The target is a BON domain-containing protein from Pseudomonadota.

Target sequence: MIKAEVSDDQVTENVKTALLLDEKIKDFDIAAVTLKGDVRLTGFVDTQSRIDYVTKLVRNADGIHSIHDELSINKVN

Starting binder sequence: LNASLILGNLLIYLKDNSLVIKAGGVTVIISGYTEDMVEHIIRNIRESFEELGKREVRYRIFDEKLNKWFKVIIRRDPNTGEFSVSVREV

Predicted complex (target, then binder):
């Protein structure tokens, strides 16, 4: 049977929900928006490992072909 | 008509349903892209380097033919202005 098309809005909502529910990510202010299957991630995290974790979580969402990683590592004041 | 980015030694364009990224003697080719998808990606990369003055753009890109994800990092050397690109499977 035909695979369902996933809209940019639905991809964005699925990504946002996944980020809000994940215990390791929910306390970081991460924004996601999707256009043409490209998910743009912005916000601040603590480590590169956190960035890698977030992007692996995001790539599992249906309808994504690329992730533009604009996450920043929040430096100690 | 066809989406392309030329920024110094950085070239990004669509060829035969593949996203092509070239810089510093390195060529990255990722399969499964349409002109609309590449145009959007190019717009983001141009904005990052030209509008926002960033020195690095990080992408994770799915290759439909290989069924694999790749991390692609495009960097601009702050001293020379030269672009480089690296790619690894993730």
């Amino acid at each position: 049977m035909i695979k369902a098309e996933v809209s940019d809005d639905q991809v964005t909502e699925n990504v946002k929900t996944a980020l809000l529910l994940d215990e390791k990510i929910k306390d970081f202010d991460i924004a996601a928006v999707t256009l043409k299957g490209d998910v743009r991630l912005t916000g601040f995290v603590d480590t590169q490992s956190r960035i890698d974790y977030v992007t692996k979580l995001v790539r599992n969402a249906d309808g994504i072909h690329s992730i533009h990683d604009e996450l920043s590592i929040n430096k100690v004041n | 008509l066809n989406a392309s980015l030329i920024l110094g030694n950085l070239l990004i364009y669509l060829k035969d349903n593949s996203l092509v990224i070239k810089a510093g003697g390195v060529t990255v080719i990722i399969s499964g892209y349409t002109e609309d998808m590449v145009e959007h990606i190019i717009r983001n990369i141009r904005e990052s380097f030209e509008e926002l003055g960033k020195r690095e753009v990080r992408y994770r890109i799915f290759d439909e033919k290989l069924n694999k994800w790749f991390k692609v990092i495009i960097r601009r050397d702050p001293n020379t202005g030269e672009f480089s690109v690296s790619v690894r499977e993730v």

All structures and effects on binding described here are computed, not measured.

## Candidate 1: R58G

Problem: The binder's Arg58, on strand 5, pairs backbones with the target's Asp69, forms a salt bridge with it and hydrogen bonds to the backbone of the target's Leu71. Rate R58G as an edit to the starting design.

Solution: Very harmful, by prediction, so the starting design stays. The model cannot place the binder reliably. Glycine has no side chain to meet the acid, and its flexibility probably loosens the strand pairing.

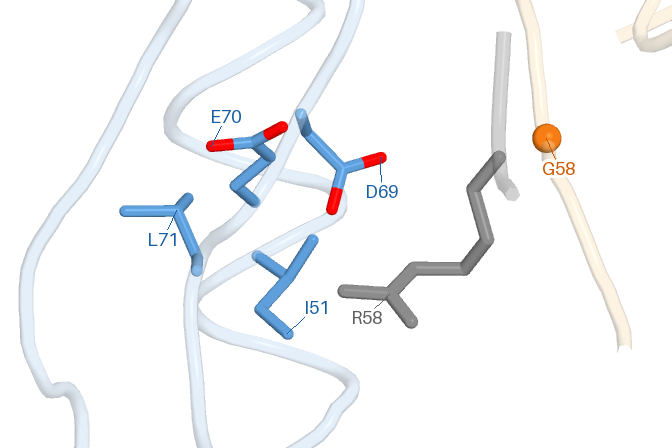
R58G near the target's Ile51, Asp69, Glu70 and Leu71, with the old side chain gray, the new one orange and target residues blue. These views use one predicted model apiece and draw its polar contacts as dashes; only those that persist from model to model count as bonds in the text.

## Candidate 2: F83Y and R88K

Problem: The binder's Phe83 and Arg88, on strand 7, make no lasting contact with the target. Are F83Y and R88K together tolerated without loss of affinity?

Solution: Yes, and predicted affinity even improves, so both are carried forward. Neither new residue engages the target, though the binder's Arg60 now rests against the target's Asp69. The effect may be indirect, and neither edit can be credited alone.

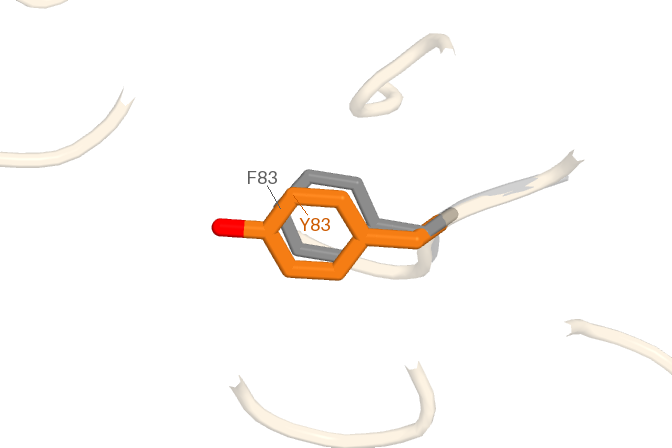
F83Y, with no target residue near enough to draw.

## Candidate 3: K54H

Problem: The binder's Lys54, in a loop, forms a salt bridge with the target's Glu70. Would K54H disrupt binding?

Solution: No, predicted binding looks undisturbed, and the best design so far stands. His54 only grazes Glu70, and the binder's Asn44 loses a hydrogen bond to the target's Arg40. The loop's salt bridge seems to add little, as is common for exposed charge pairs.

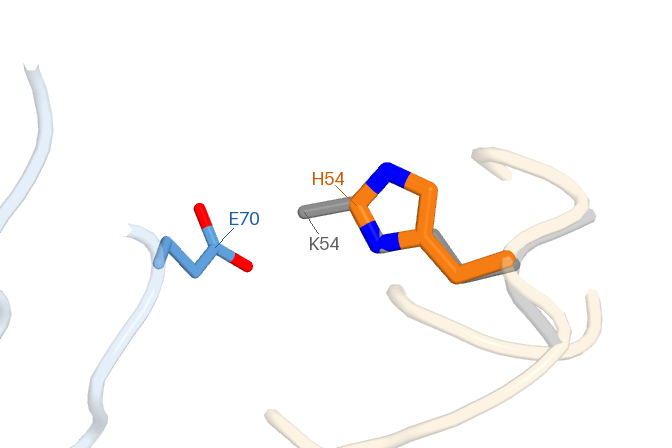
K54H beside the target's Glu70.

## Candidate 4: R58F

Problem: The binder's Arg58 holds the target's Asp69 through both backbone and charge, and bonds to the backbone of the target's Leu71. Rate R58F for its effect on binding.

Solution: Very harmful, most likely, and the edit is dropped. No dependable complex is predicted. Phenylalanine suits a strand and has bulk, so this result, alongside glycine's, suggests that the site needs arginine's charge and hydrogen bonding.

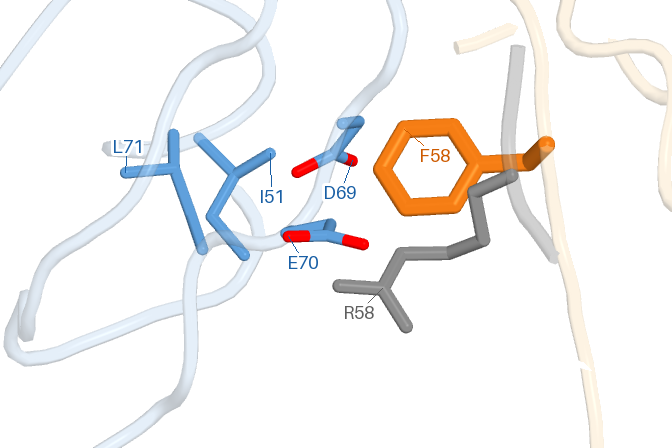
R58F laid onto the earlier design's pose, near the target's Ile51, Asp69, Glu70 and Leu71.

## Candidate 5: R60K

Problem: The binder's Arg60, on strand 5, forms salt bridges with the target's Asp52 and Asp69, lies against Thr55 and pairs backbones with Ile67. Is R60K tolerated without loss of affinity?

Solution: No, predicted affinity falls sharply, and the edit is discarded. Lys60 keeps the target's Asp52, Thr55 and Ile67 but loses Asp69. Elsewhere, the salt bridge from the binder's Asp36 to the target's Lys36 is among the contacts that disappear. The binder may sit differently, but the contacts do not clearly explain so large a drop.

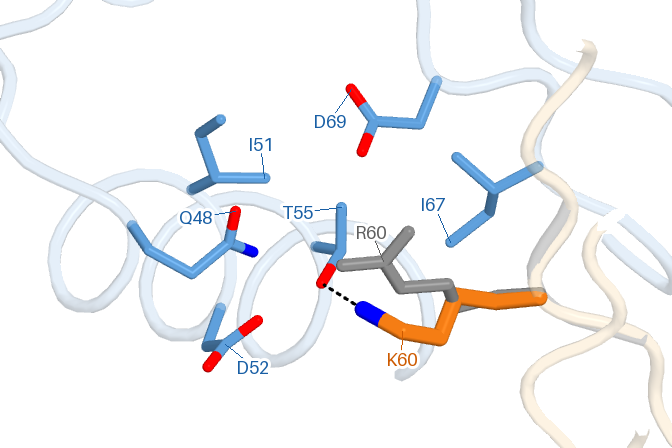
R60K among the target's Gln48, Ile51, Asp52, Thr55, Ile67 and Asp69.

## Candidate 6: D36H and I41Q

Problem: On the binder's helix 1, Asp36 forms a salt bridge with the target's Lys36, while Ile41 just brushes the target's Asp38, His65 and Ser66. Would D36H with I41Q disrupt binding?

Solution: No, modelled binding is about the same, and neither edit is kept. Neither new residue holds a contact with the target, and the salt bridge from the binder's Glu47 to the target's Arg40 also goes. These helix charge pairs appear dispensable, unless a new contact between the binder's Ile61 and the target's Ser66 compensates.

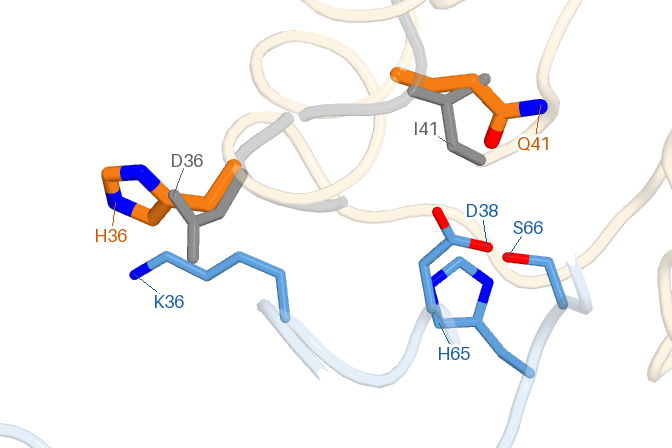
D36H and I41Q near the target's Lys36, Asp38, His65 and Ser66.

## Candidate 7: F70Y

Problem: The binder's Phe70, on strand 6, has no persistent contact with the target. Rate F70Y for its effect on binding.

Solution: Beneficial, by prediction, and it joins F83Y and R88K in the best design so far. Tyr70 does not engage the target either, so contacts leave the gain unexplained. The added hydroxyl might help steady the binder's own sheet.

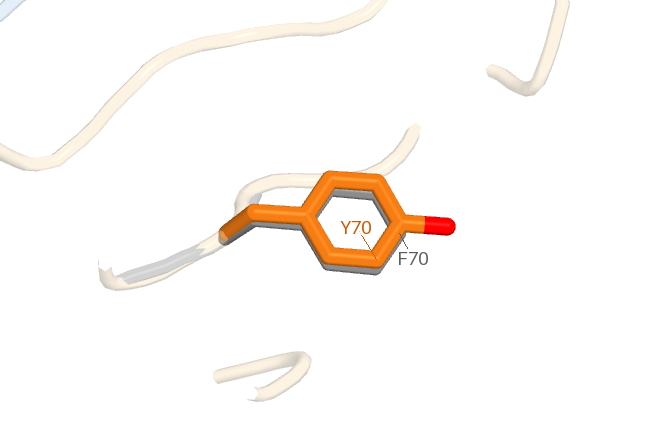
F70Y, with no target residue in range to draw.

## Candidate 8: R60N

Problem: The binder's Arg60 still bridges to the target's Asp52 and Asp69, touches Thr55 and pairs backbones with Ile67. Is R60N tolerated without loss of affinity?

Solution: Yes, and computed affinity even rises, so R60N is carried forward. Asn60 gives up both salt bridges, keeps the pairing with Ile67 and hydrogen bonds to the target's Arg59. Positive charge is evidently unnecessary here, so the lost Asp69 bridge cannot alone explain lysine's result. A short, neutral amide may simply sit more comfortably beside the target's arginine.

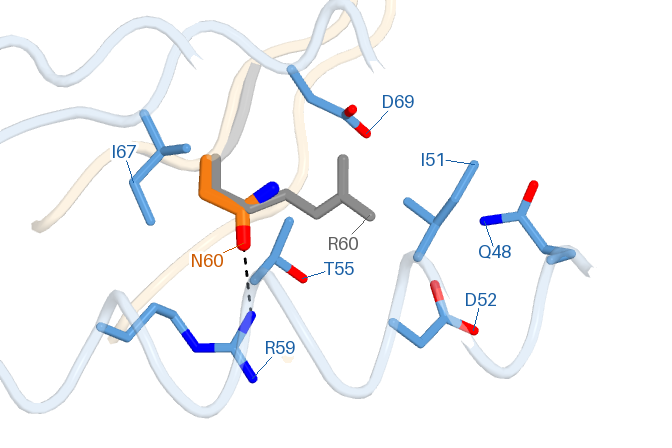
R60N among the target's Gln48, Ile51, Asp52, Thr55, Arg59, Ile67 and Asp69.

## Candidate 9: H40R and Y59K

Problem: The binder's His40, on helix 1, lies against the target's Leu35, Lys36 and Asp38. The binder's Tyr59, on strand 5, covers the target's Ser66, Ile67 and His68, and both hydrogen bond to Asp38. Would H40R with Y59K disrupt binding?

Solution: Yes, predicted binding is severely disrupted, and both edits are dropped. No trustworthy binding arrangement emerges. Two flexible positive side chains probably cannot replace the fit of the rings, even near an aspartate, though this candidate cannot separate their effects.

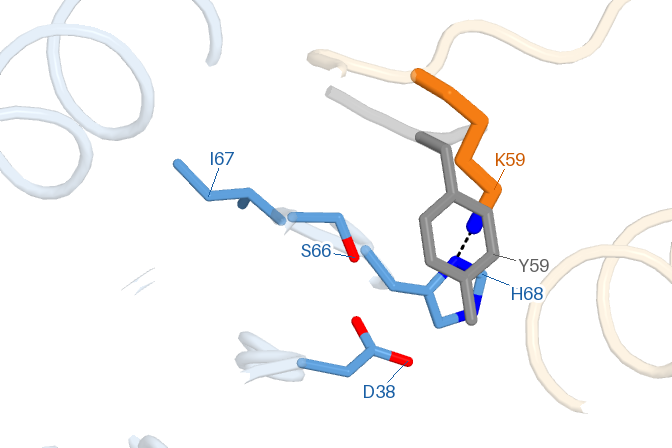
Y59K near the target's Asp38, Ser66, Ile67 and His68.

## Candidate 10: M37S

Problem: The binder's Met37, on helix 1, rests against the target's His65. Rate M37S for its effect on binding.

Solution: Harmful, most likely, so methionine stays. Ser37 no longer reaches His65 and only skims the target's Lys36, which the binder's Asp36 stops nestling against. A small polar side chain probably leaves His65 less well covered, and serine is also a poorer helix former.

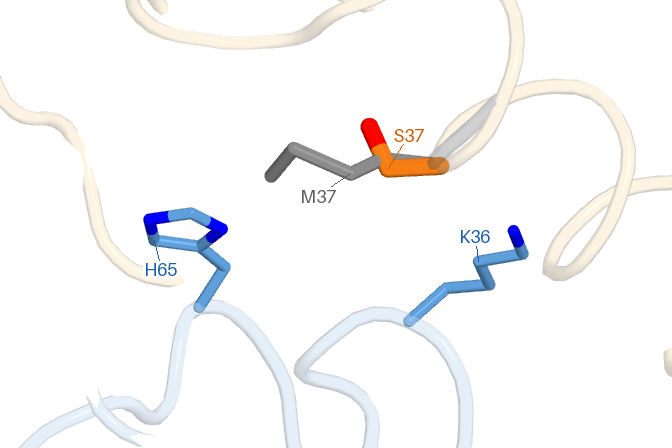
M37S near the target's Lys36 and His65.

## Candidate 11: E64Y

Problem: The binder's Glu64, in a loop, hydrogen bonds to the target's His65. Is E64Y tolerated without loss of affinity?

Solution: Yes, with predicted affinity essentially unchanged, and the edit is not adopted. Tyr64 leans on His65 instead. The binder's Lys71 gains a salt bridge to the target's Asp52, while its His40 loses a hydrogen bond to the target's Asp38. These exchanges seem to balance out.

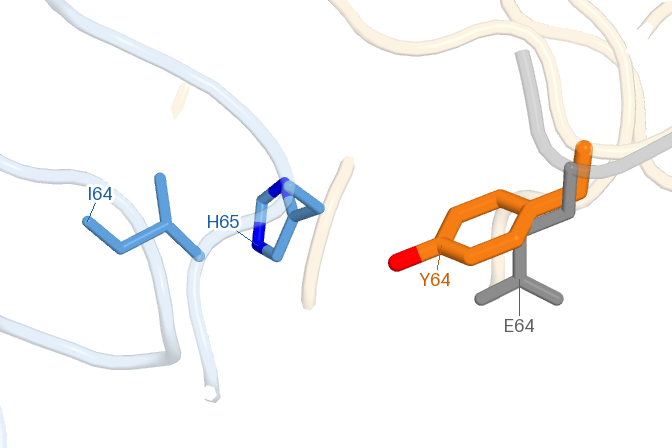
E64Y beside the target's Ile64 and His65.

## Candidate 12: Y59D

Problem: The binder's Tyr59 hydrogen bonds to the target's Asp38 and spreads over Ser66, Ile67 and His68. Would Y59D disrupt binding?

Solution: Yes, modelled binding is far weaker, and tyrosine stays. Asp59 reaches only the target's His68, and new hydrogen bonds to that histidine from the binder's Asn44 and Ser48 do not make up the loss. The likely cost is the missing ring, perhaps worsened by placing an acid near the target's Asp38.

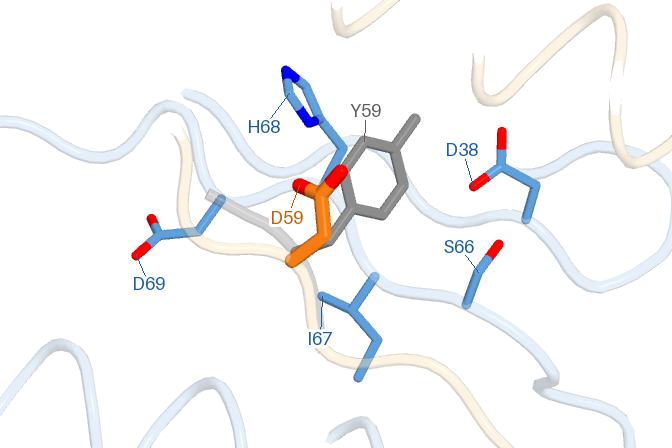
Y59D near the target's Asp38, Ser66, Ile67, His68 and Asp69.

## Candidate 13: W69N

Problem: The binder's Trp69, on strand 6, lies across the target's Arg59, Ile64, His65, Ser66 and Ile67. Rate W69N for its effect on binding.

Solution: Very harmful, by prediction, and the edit is discarded. Asn69 touches only Arg59, and the binder's His40 and Tyr59 both lose their hydrogen bonds to the target's Asp38. Tryptophan's broad ring probably buries this patch and helps seat the rest of the interface.

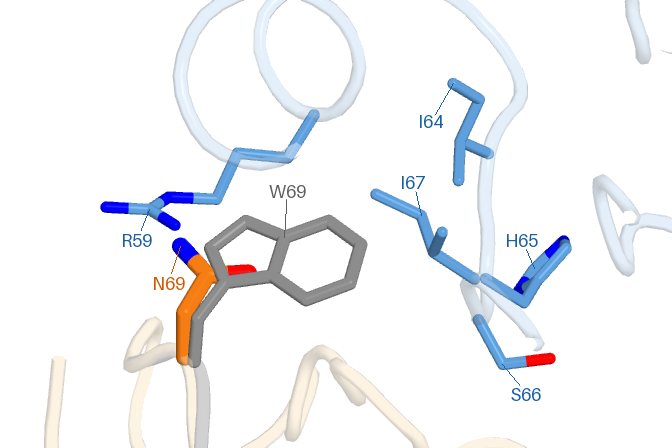
W69N near the target's Arg59, Ile64, His65, Ser66 and Ile67.

## Candidate 14: E47Y and R58Y

Problem: The binder's Glu47, on helix 1, forms a salt bridge with the target's Arg40, while the binder's Arg58 grips the target's Asp69 and the Leu71 backbone. Are E47Y and R58Y together tolerated without loss of affinity?

Solution: No, predicted affinity drops steeply, and neither is kept. The model finds no convincing way to dock the binder. R58Y is the likelier cause, since glycine and phenylalanine each do similar damage there, but E47Y is not tested alone.

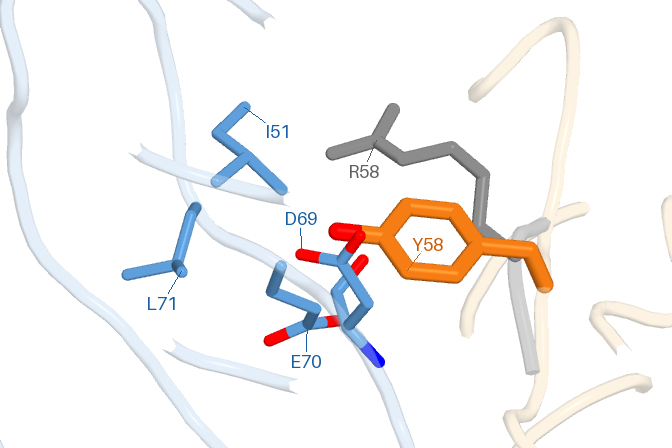
R58Y laid onto the earlier design's pose, near the target's Ile51, Asp69, Glu70 and Leu71.

## Candidate 15: Y33N and Y59T

Problem: The binder's Tyr33, in a loop, touches the target's His65 and hydrogen bonds to its backbone. The binder's Tyr59 spans the target's Asp38 and Ser66 through His68. Would Y33N with Y59T disrupt binding?

Solution: Yes, computed binding suffers greatly, and both edits are dropped. The binder's placement becomes uncertain. Threonine suits a strand but lacks tyrosine's reach and flat face, which fits the other results at position 59. The share due to Y33N is unknown.

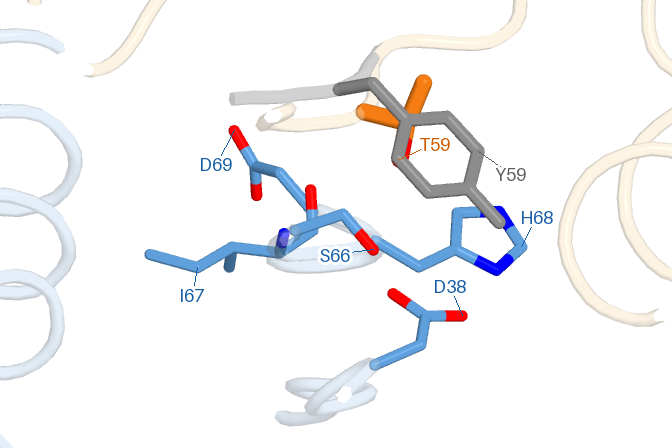
Y59T laid onto the earlier design's pose, near the target's Asp38, Ser66, Ile67, His68 and Asp69.

## Candidate 16: H40N

Problem: The binder's His40 sits against the target's Leu35 and Lys36 and hydrogen bonds to Asp38. Rate H40N for its effect on binding.

Solution: Neutral, most likely, so the best design so far stands. Asn40 loses Asp38 but stays against Leu35 and Lys36, adding a hydrogen bond to the Leu35 backbone. A compact polar side chain apparently suffices here.

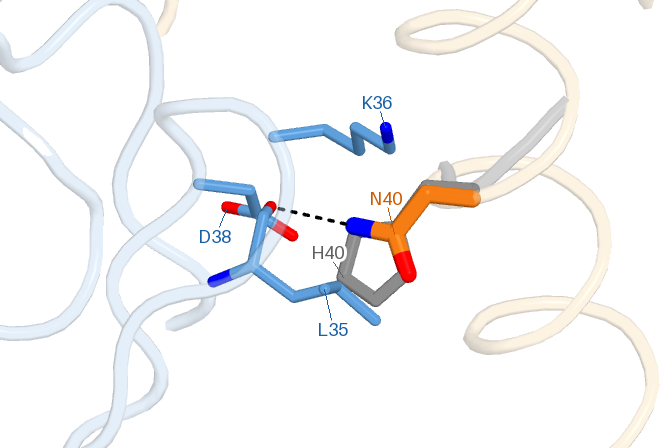
H40N beside the target's Leu35, Lys36 and Asp38.

## The best design and what the target wants

The best design overall is candidate 8, carrying R60N, F70Y, F83Y and R88K. It is predicted to bind far better than the start, with a confidently modelled interface.

Final binder sequence: LNASLILGNLLIYLKDNSLVIKAGGVTVIISGYTEDMVEHIIRNIRESFEELGKREVRYNIFDEKLNKWYKVIIRRDPNTGEYSVSVKEV

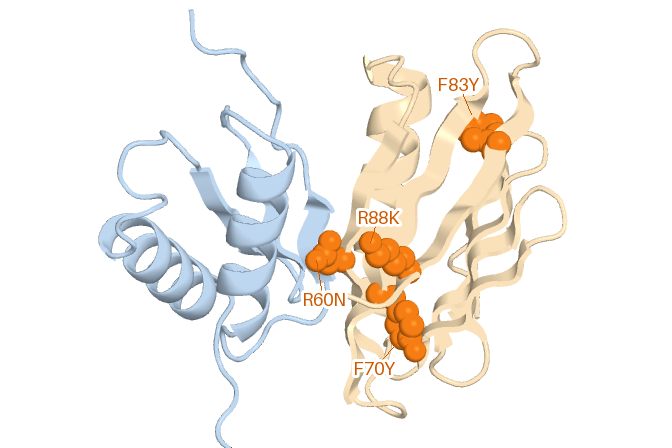
The whole final complex, with the target pale blue, the binder pale orange and side chains that differ from the start as orange spheres.

The predictions favor a binder strand whose residues 58, 60 and 62 pair backbones with the target's Asp69, Ile67 and His65. Along it, they favor arginine at 58 against the target's Asp69, tyrosine at 59 reaching Asp38 and covering Ser66 through His68, and a short neutral asparagine at 60 beside Arg59. They also favor tryptophan at binder position 69, over the target's Arg59 and Ile64 through Ile67, and a long nonpolar side chain such as methionine at 37, against His65.

Binder positions 36, 40, 41, 54 and 64 look more forgiving. Conservative edits away from the target can also help, for reasons the contacts do not reveal. The predictions argue against replacing the binder's Arg58 with glycine or an aromatic, trading its Tyr59, Trp69 or Met37 for smaller polar residues, and placing lysine at 60.